Side-chain requirements for an antibody against a bacterial DUF3553 domain

The site on this bacterial DUF3553 domain-containing protein poses a problem of mixed chemistry. Its strands and loops place charged and polar groups beside a tryptophan, a leucine and several glycines, so a binder must cover nonpolar surface while still satisfying hydrogen-bonding groups. All structures and binding effects described here come from prediction, and none has been measured.

Target sequence: MSIARSQLSPEQLAHKWNRRFPIGTRVRYWTGTRDKPGKVSVTKSEAQVLGGHTAVLWVEGESGCISLSHVEPIAGGAA

Starting antibody Fv: VH: QVQLQESGPGLVKPSETLSLTCTVSGGSLSNYYSSWVRQPPGKGLEWIGYISSSGIAYYNPSLKSRLTISVDMSKSQFSLTLSSATAADTAVYYCARGGILFSPGEGDYWGQGTLVTVSS VL: DIVMTQSPLSLPVTPGEPASISCRSSQSLLLSDGKSVLAWYLQKPGQSPQLLIYLDSNRASGVPDRFSGSGSGTDFTLKISRVEAEDVGVYYCMQLLKKSKTFGQGTRLEIK

The two are predicted to dock like this:
């Protein structure tokens, strides 16, 4: 099992995020591939797991959620 | 076995506050989202909002100005208040655990529902 | 809000025959990983809603395999391969992509 023991579950990823970063954290995020500069916003929700599959959150300025794999905190992000 | 039960007054006067509590037995609220959904008689389902086990609530924008959802982890309860009630708030109110956040195979758990009538 | 539109609103079916219920969203429900954040619920007569399908096509625990979901970001279908008497009730689709969640208006499945 090439990835099983070294990968965090979506639940663990969301929990790890929520312990470190409050709502209102400044983030860089991508709605597509990471080969572009990314957009900057602030988080408007805690990290959540959809359907046992993907950890997501919402940011200001986007109507849909963003996968945590496509979100990074930036300087001045944590309160 | 996990069970959810709604409780609260079945009759509310216009302009007063609608207040309900959901009690969870046979399980806990930890690491789950706890939701309220309503259904006006003869009509479809309407999502009201949900609350995380850490106490962060997320509300239907059409109700947000009148709505509070809270959780008491020690009692395994979560609650709904909706101020300034009108006849449009008459509905069966359901509480649910799971909703948006669930693992494959766990599913949702719902209460039986309780009718709240807003009438003079 | 995302508007969820179901068709038909009423679906009379002969037992043993297939049934198909359509749900259309006013906006794409796709995540960046290609999954659609759509669920199907059944409300049997006199009962609370119960989850049938999540993330477009995954059956919830205990749901018979005669139920299947499929979709393409904005157009979704729930199929029942052989309708049984216990399948009567109102079927709702629900989007969970946005912070504000919305249900379709419901499809009432009845036995002819």
């Amino acid at each position: 099992m090439s990835i099983a023991r070294s990968q965090l579950s979506p639940e663990q990823l969301a929990h790890k995020w929520n312990r470190r970063f409050p709502i209102g954290t400044r983030v860089r995020y991508w709605t597509g591939t990471r080969d572009k500069p990314g957009k900057v916003s602030v988080t408007k929700s805690e990290a959540q797991v959809l359907g046992g599959h993907t950890a997501v959150l919402w940011v200001e300025g986007e109507s849909g959620c963003i996968s945590l794999s496509h979100v990074e905190p930036i300087a001045g992000g944590a309160a | 076995q996990v069970q959810l039960q709604e409780s609260g007054p079945g009759l509310v006067k216009p302009s007063e506050t609608l207040s309900l509590t959901c009690t969870v037995s046979g399980g806990s609220l930890s690491n789950y989202y706890s939701s309220w959904v309503r259904q006006p008689p003869g009509k479809g389902l309407e999502w009201i909002g949900y609350i995380s086990s850490s106490g962060i609530a997320y509300y239907n924008p059409s109700l947000k100005s009148r709505l509070t959802i809270s959780v008491d982890m020690s009692k395994s309860q979560f609650s709904l208040t909706l101020s300034s009630a009108t006849a449009a708030d008459t509905a069966v109110y359901y509480c649910a655990r799971g909703g948006i956040l669930f693992s494959p195979g766990e599913g949702d758990y719902w209460g039986q529902g309780t009718l709240v009538t807003v009438s003079s | 809000d995302i508007v969820m539109t179901q068709s038909p609103l009423s679906l009379p079916v002969t037992p043993g025959e297939p049934a198909s219920i359509s749900c259309r969203s006013s906006q794409s429900l796709l995540l960046s990983d290609g999954k659609s954040v759509l669920a199907w619920y059944l409300q049997k007569p006199g009962q609370s809603p119960q989850l049938l399908i999540y993330l477009d096509s995954n059956r919830a625990s205990g749901v018979p395999d005669r139920f299947s979901g499929s979709g393409s970001g904005t157009d979704f279908t729930l199929k029942i391969s052989r309708v049984e008497a216990e399948d009567v009730g109102v079927y709702y689709c629900m989007q969970l992509l946005k912070k504000s969640k919305t249900f379709g208006q419901g499809t009432r499945l009845e036995i002819k």

Numbering is sequential along each chain. HC and LC mark the antibody's heavy and light chains, and residues without either prefix belong to the target. Initially, HC CDR-H2 faces Glu46 and Gln48, CDR-H3 meets Gly51 and Gly52, LC CDR-L1 covers Leu50 and His53, and CDR-L3 lies along Trp58 and Ser63 to Cys65. Each mutant is made from, and compared with, the incumbent, the best design so far.

1. The first mutant combines LC K98P and K99N in CDR-L3, where LC Lys98 rests against Ser63 and LC Lys99 lies on Trp58 while hydrogen-bonding to the Lys44 backbone. The predicted effect is strongly negative, and the starting design remains the incumbent. No reliable binding arrangement emerges. Proline may distort the loop and asparagine may cover Trp58 poorly, but their effects cannot be separated.

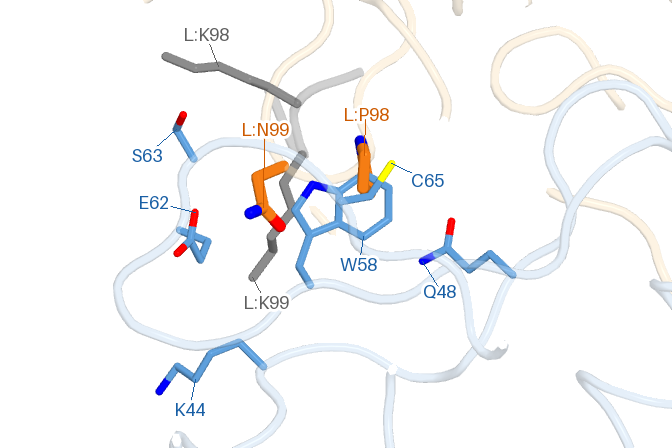
LC K98P and K99N laid onto the earlier pose near Lys44, Trp58 and Ser63, with old side chains gray, new ones orange and target residues blue. The close-ups each come from a single predicted structure, whose polar contacts are dashed; the discussion ignores those that don't recur across predictions.

2. HC S52N replaces a CDR-H2 serine that hydrogen-bonds to Glu46. This mutant is predicted to bind far more weakly and is discarded. The model finds no dependable placement for it, so no contacts explain the loss. Asparagine can also donate a hydrogen bond, though its extra bulk may be awkward in this particular background.

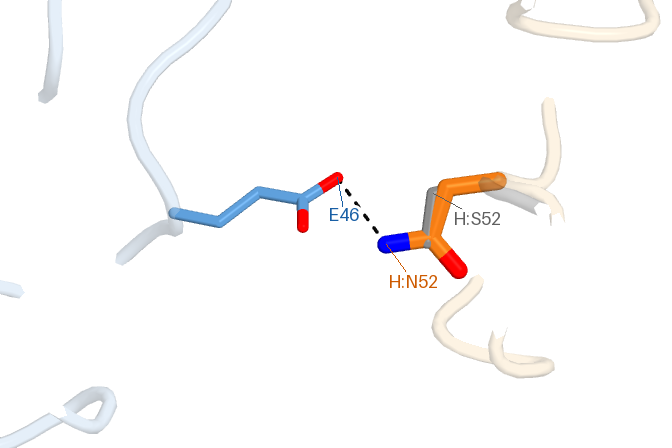
HC S52N beside target Glu46.

3. LC K99L changes only the lysine that lies on Trp58 and bonds to the Lys44 backbone. The modelled interaction gets stronger, and the mutant becomes the incumbent. Leucine gives up the hydrogen bond but nestles against both Lys44 and Trp58. A branched hydrocarbon plausibly suits the indole ring and the aliphatic stem of Lys44, and it avoids placing two positive charges together.

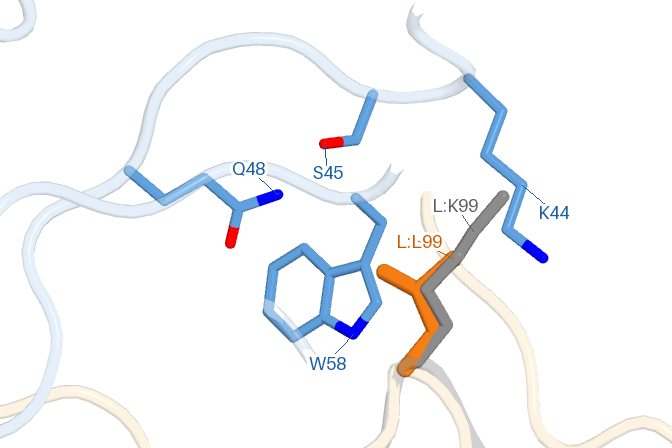
LC K99L with target Lys44, Ser45, Gln48 and Trp58.

4. In CDR-L1, LC K35V shortens a lysine that now only grazes His53 and Thr54. Predicted binding is essentially unchanged, so the substitution is not kept. Valine sits against His53, and LC Asp33 gains a hydrogen bond to that residue. These gains may be offset elsewhere, as HC Tyr58 loosens against Glu46, LC Leu31 leaves Val56, and LC Ser32 loses its bond to the Ser67 backbone.

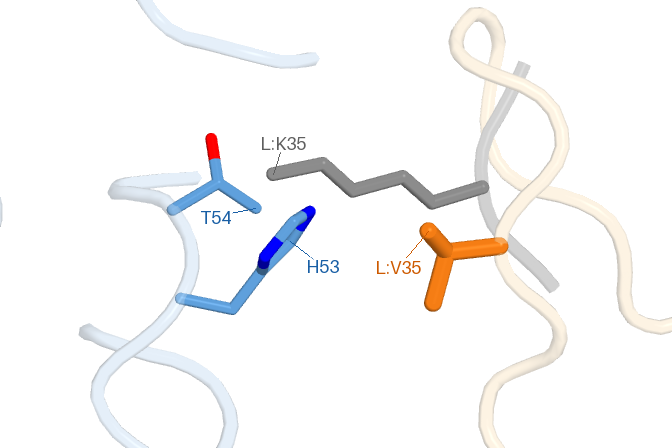
LC K35V near target His53 and Thr54.

5. LC L97F alters a CDR-L3 leucine that touches Gly64 and hydrogen-bonds through its backbone to Trp58 and Cys65. The mutant is expected to be a stronger binder and takes over as incumbent. Phenylalanine preserves those bonds and extends the packing to Cys65, while LC Gln27 gains a bond to Ser63 and LC Ser32 loses its bond to Ser67. Because glycine leaves the backbone exposed, a flat ring probably fits this surface well.

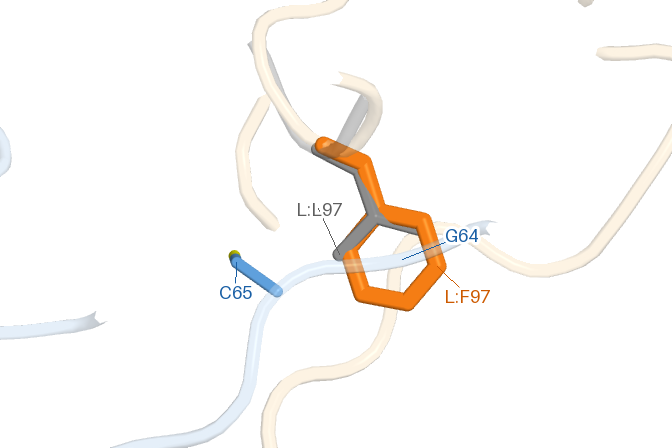
LC L97F with target Gly64 and Cys65.

6. LC K35V returns together with LC K98T, replacing lysines that rest on His53 and Ser63, respectively. The predicted effect is positive, and both substitutions are carried forward. The new residues keep the same partners, although HC Phe102 loses its backbone bond to Gly52 and LC Leu31 leaves Cys65. Shorter side chains may make these contacts with less loss of flexibility. The earlier neutral result for valine hints at threonine's role, but the background differs and threonine is not introduced alone.

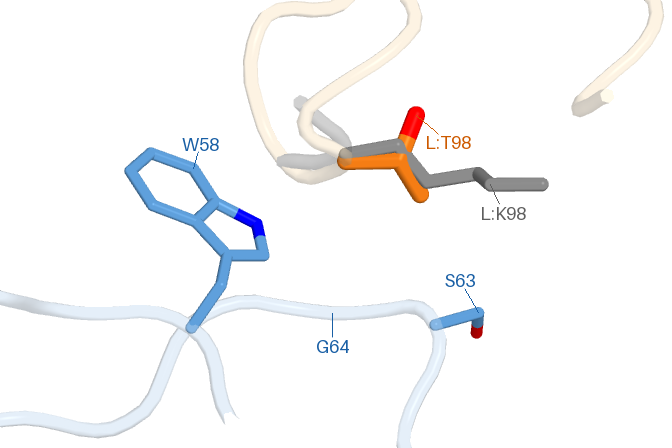
LC K98T near target Trp58, Ser63 and Gly64.

7. HC L29I exchanges a CDR-H1 leucine that has no persistent contact with the target. The modelled interaction stays about the same, and the incumbent stands. Isoleucine makes no lasting contact either, as might be expected of a conservative change away from the interface.

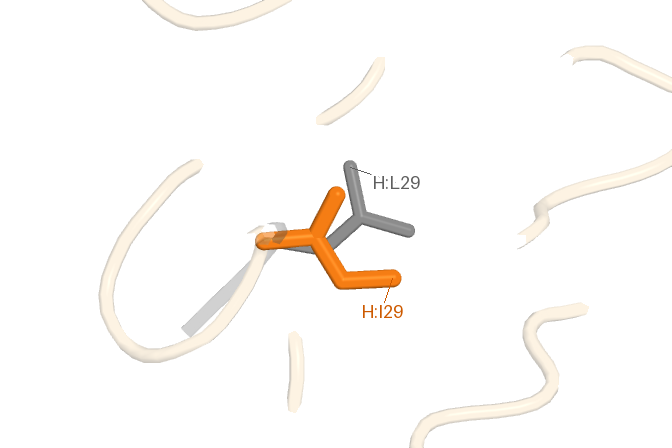
HC L29I, with no target residue close enough to be drawn.

8. LC L96F enlarges a CDR-L3 leucine that only brushes Trp58. The mutant is predicted to bind about as tightly as the incumbent and is set aside. Its ring reaches Leu50, and HC Phe102 recovers the backbone bond to Gly52. The contacts do not explain why these additions bring no clear benefit.

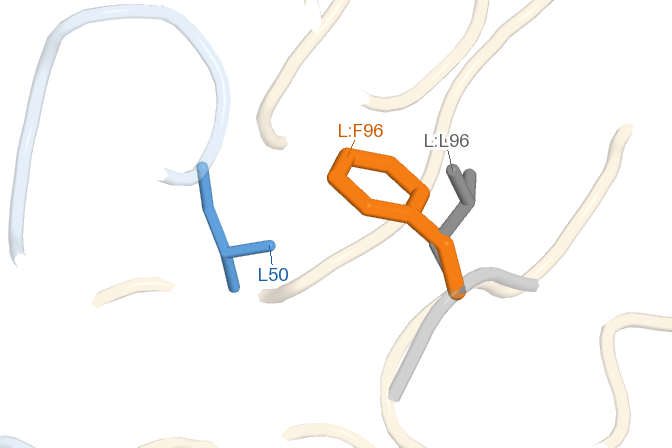
LC L96F beside target Leu50.

9. LC T98S removes a methyl group from the threonine lying against Ser63. The predicted effect is neutral, and threonine is retained. Serine hydrogen-bonds to the Ser63 backbone instead, which suggests that either small hydroxyl-bearing residue can serve here.

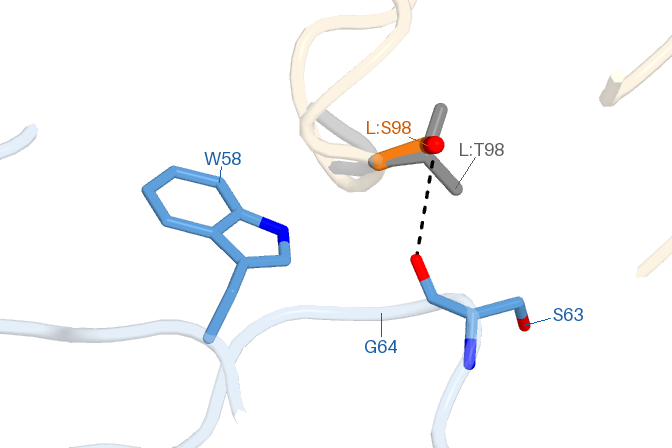
LC T98S with target Trp58, Ser63 and Gly64.

10. HC S52N is now paired with LC D33G, changing residues that hydrogen-bond to Glu46 and His53, respectively. Little changes in predicted binding, and neither is adopted. Asparagine keeps the Glu46 bond, whereas glycine abandons His53 and only skims His70. HC Tyr33 gains a bond to Glu46 and LC Leu31 meets Thr54 and Val56, while HC Ile56 leaves Glu46 and HC Tyr58 loses its Gln48 bond. Asparagine can therefore be accommodated, though whether the glycine or the improved background permits this is unresolved.

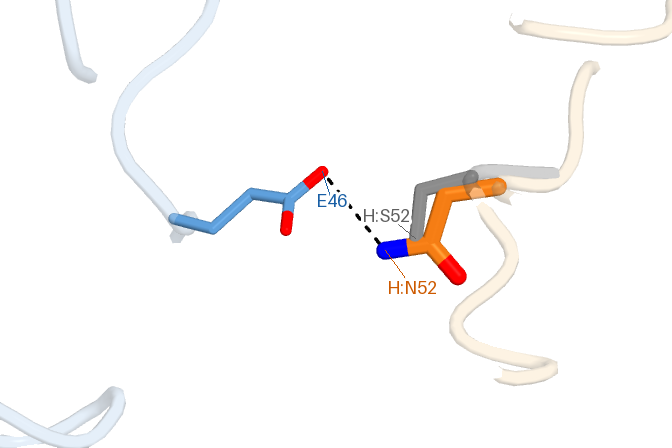
HC S52N next to target Glu46.

11. HC S54P replaces another CDR-H2 serine that hydrogen-bonds to Glu46. The modelled interaction gets much weaker, and the mutant is dropped. Proline holds no steady contact, the antibody shifts on the target, and LC Asp33 loses its His53 bond. Lacking both a hydroxyl and a backbone NH, proline cannot donate to the carboxylate, and it may also reshape the loop.

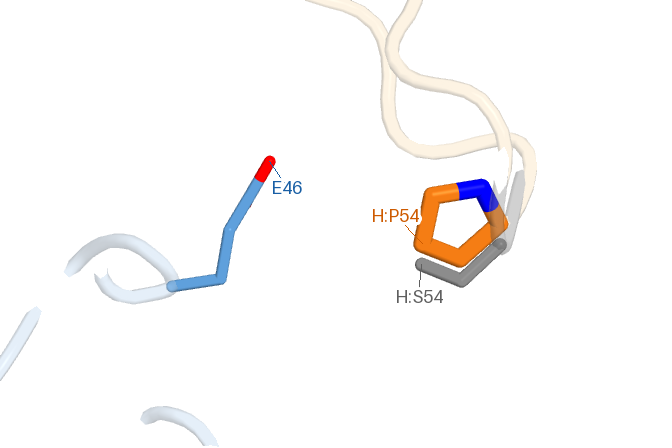
HC S54P near target Glu46.

12. HC Y50N removes a CDR-H2 tyrosine that both lies against and hydrogen-bonds to Gln48. The mutant is expected to be a comparable binder and does not displace the incumbent. Asparagine makes no lasting target contact, and HC Tyr58 also loses its Gln48 bond. New contacts, from HC Tyr33 to Glu46 and LC Leu31 to Val56, may compensate.

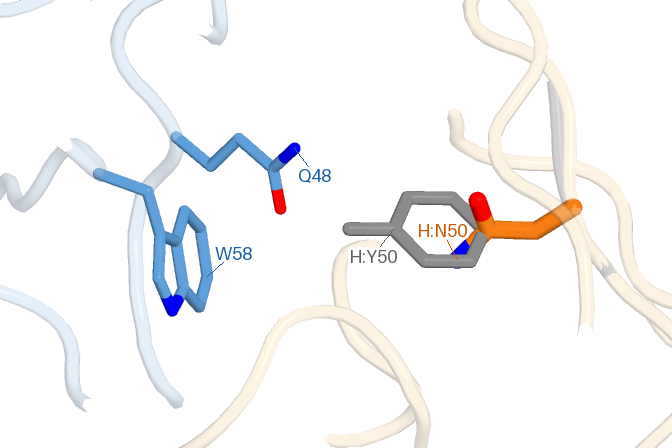
HC Y50N with target Gln48 and Trp58.

13. In CDR-H3, HC F102P replaces a phenylalanine now in only light contact with Gly51 and Gly52. The predicted effect is negative, so phenylalanine stays. The proline backbone bonds to that of Gly51 and LC Leu31 regains Cys65, but LC Asp33 loses its His53 bond. Constraining the loop may disturb the neighbouring fit by more than the new bond repays.

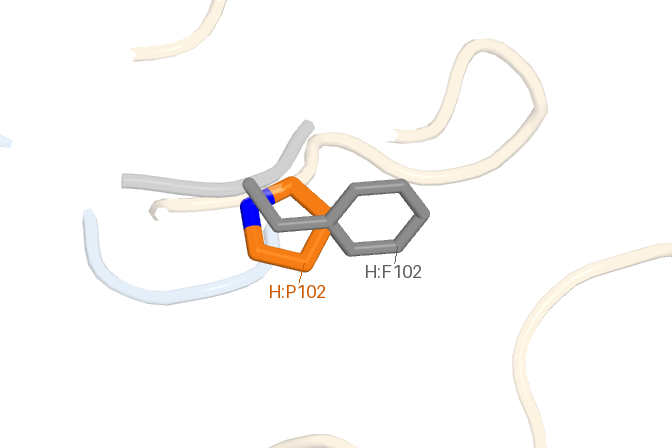
HC F102P, with no target residue near enough to be shown.

14. LC T98W puts an indole in place of the threonine touching Ser63. This mutant is expected to be a much weaker binder and is not retained. Tryptophan covers Ser63 and Gly64, and LC Leu31 reaches Val56, yet HC Tyr58 loses its Gln48 bond. That loss also occurs in neutral mutants, so the likelier cause is too much rigid bulk where serine or threonine fits.

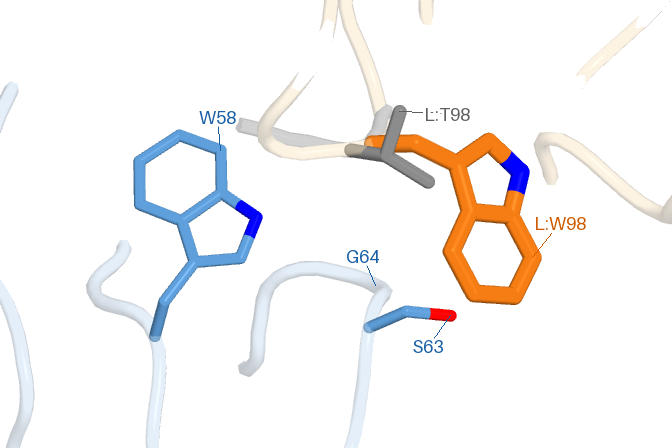
LC T98W near target Trp58, Ser63 and Gly64.

15. LC L99N makes polar the leucine that contacts Lys44 and Trp58. The mutant is predicted to bind more weakly, leaving the incumbent in place. Asparagine still touches Trp58 but not Lys44, and LC Asp33 loses its His53 bond, although LC Leu31 gains Val56 and Cys65. With both lysine and asparagine faring worse than leucine, this position appears to prefer a nonpolar side chain.

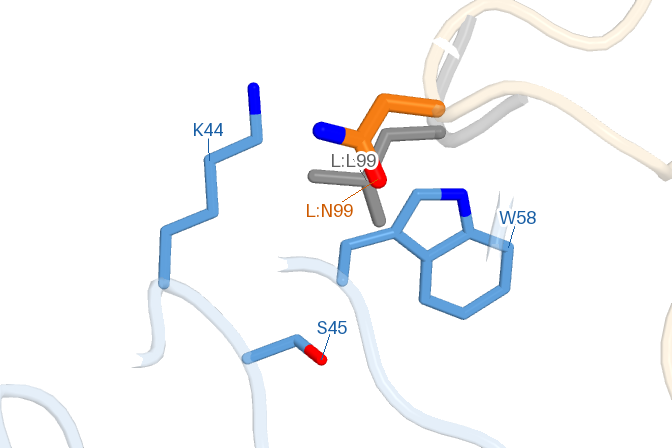
LC L99N with target Lys44, Ser45 and Trp58.

The best design overall is mutant 6, which carries LC K35V, L97F, K98T and K99L. Its interface is modelled with confidence, and it is predicted to bind far more tightly than the starting antibody.

Final sequence: VH: QVQLQESGPGLVKPSETLSLTCTVSGGSLSNYYSSWVRQPPGKGLEWIGYISSSGIAYYNPSLKSRLTISVDMSKSQFSLTLSSATAADTAVYYCARGGILFSPGEGDYWGQGTLVTVSS VL: DIVMTQSPLSLPVTPGEPASISCRSSQSLLLSDGVSVLAWYLQKPGQSPQLLIYLDSNRASGVPDRFSGSGSGTDFTLKISRVEAEDVGVYYCMQLFTLSKTFGQGTRLEIK

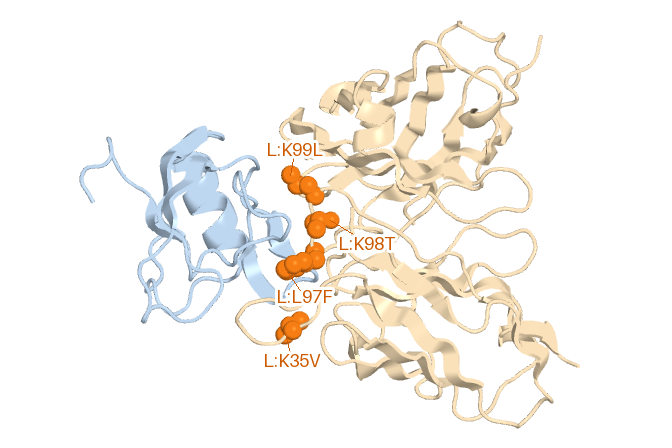
The final complex, with the target pale blue, the binder pale orange and side chains that differ from the start as orange spheres.

The predictions favor a binder with nonpolar packing in CDR-L3 and hydrogen-bond donors in CDR-H2. Lys44 and Trp58 are best met by leucine at LC 99, and Gly64 and Cys65 by an aromatic ring at LC 97, with its backbone bonds intact. Ser63 suits a small hydroxyl-bearing residue at LC 98. His53 accepts a compact valine at LC 35 alongside a hydrogen bond from LC Asp33. Glu46 is served by the hydroxyls of HC Ser52, Ser54 and Tyr58, whereas the contact between HC Tyr50 and Gln48 appears dispensable. The same predictions argue against proline at HC 54 or HC 102, tryptophan at LC 98, lysine or asparagine at LC 99, and the pairing of LC K98P with K99N. They also call for caution with asparagine at HC 52, which is tolerated in only one of the backgrounds examined.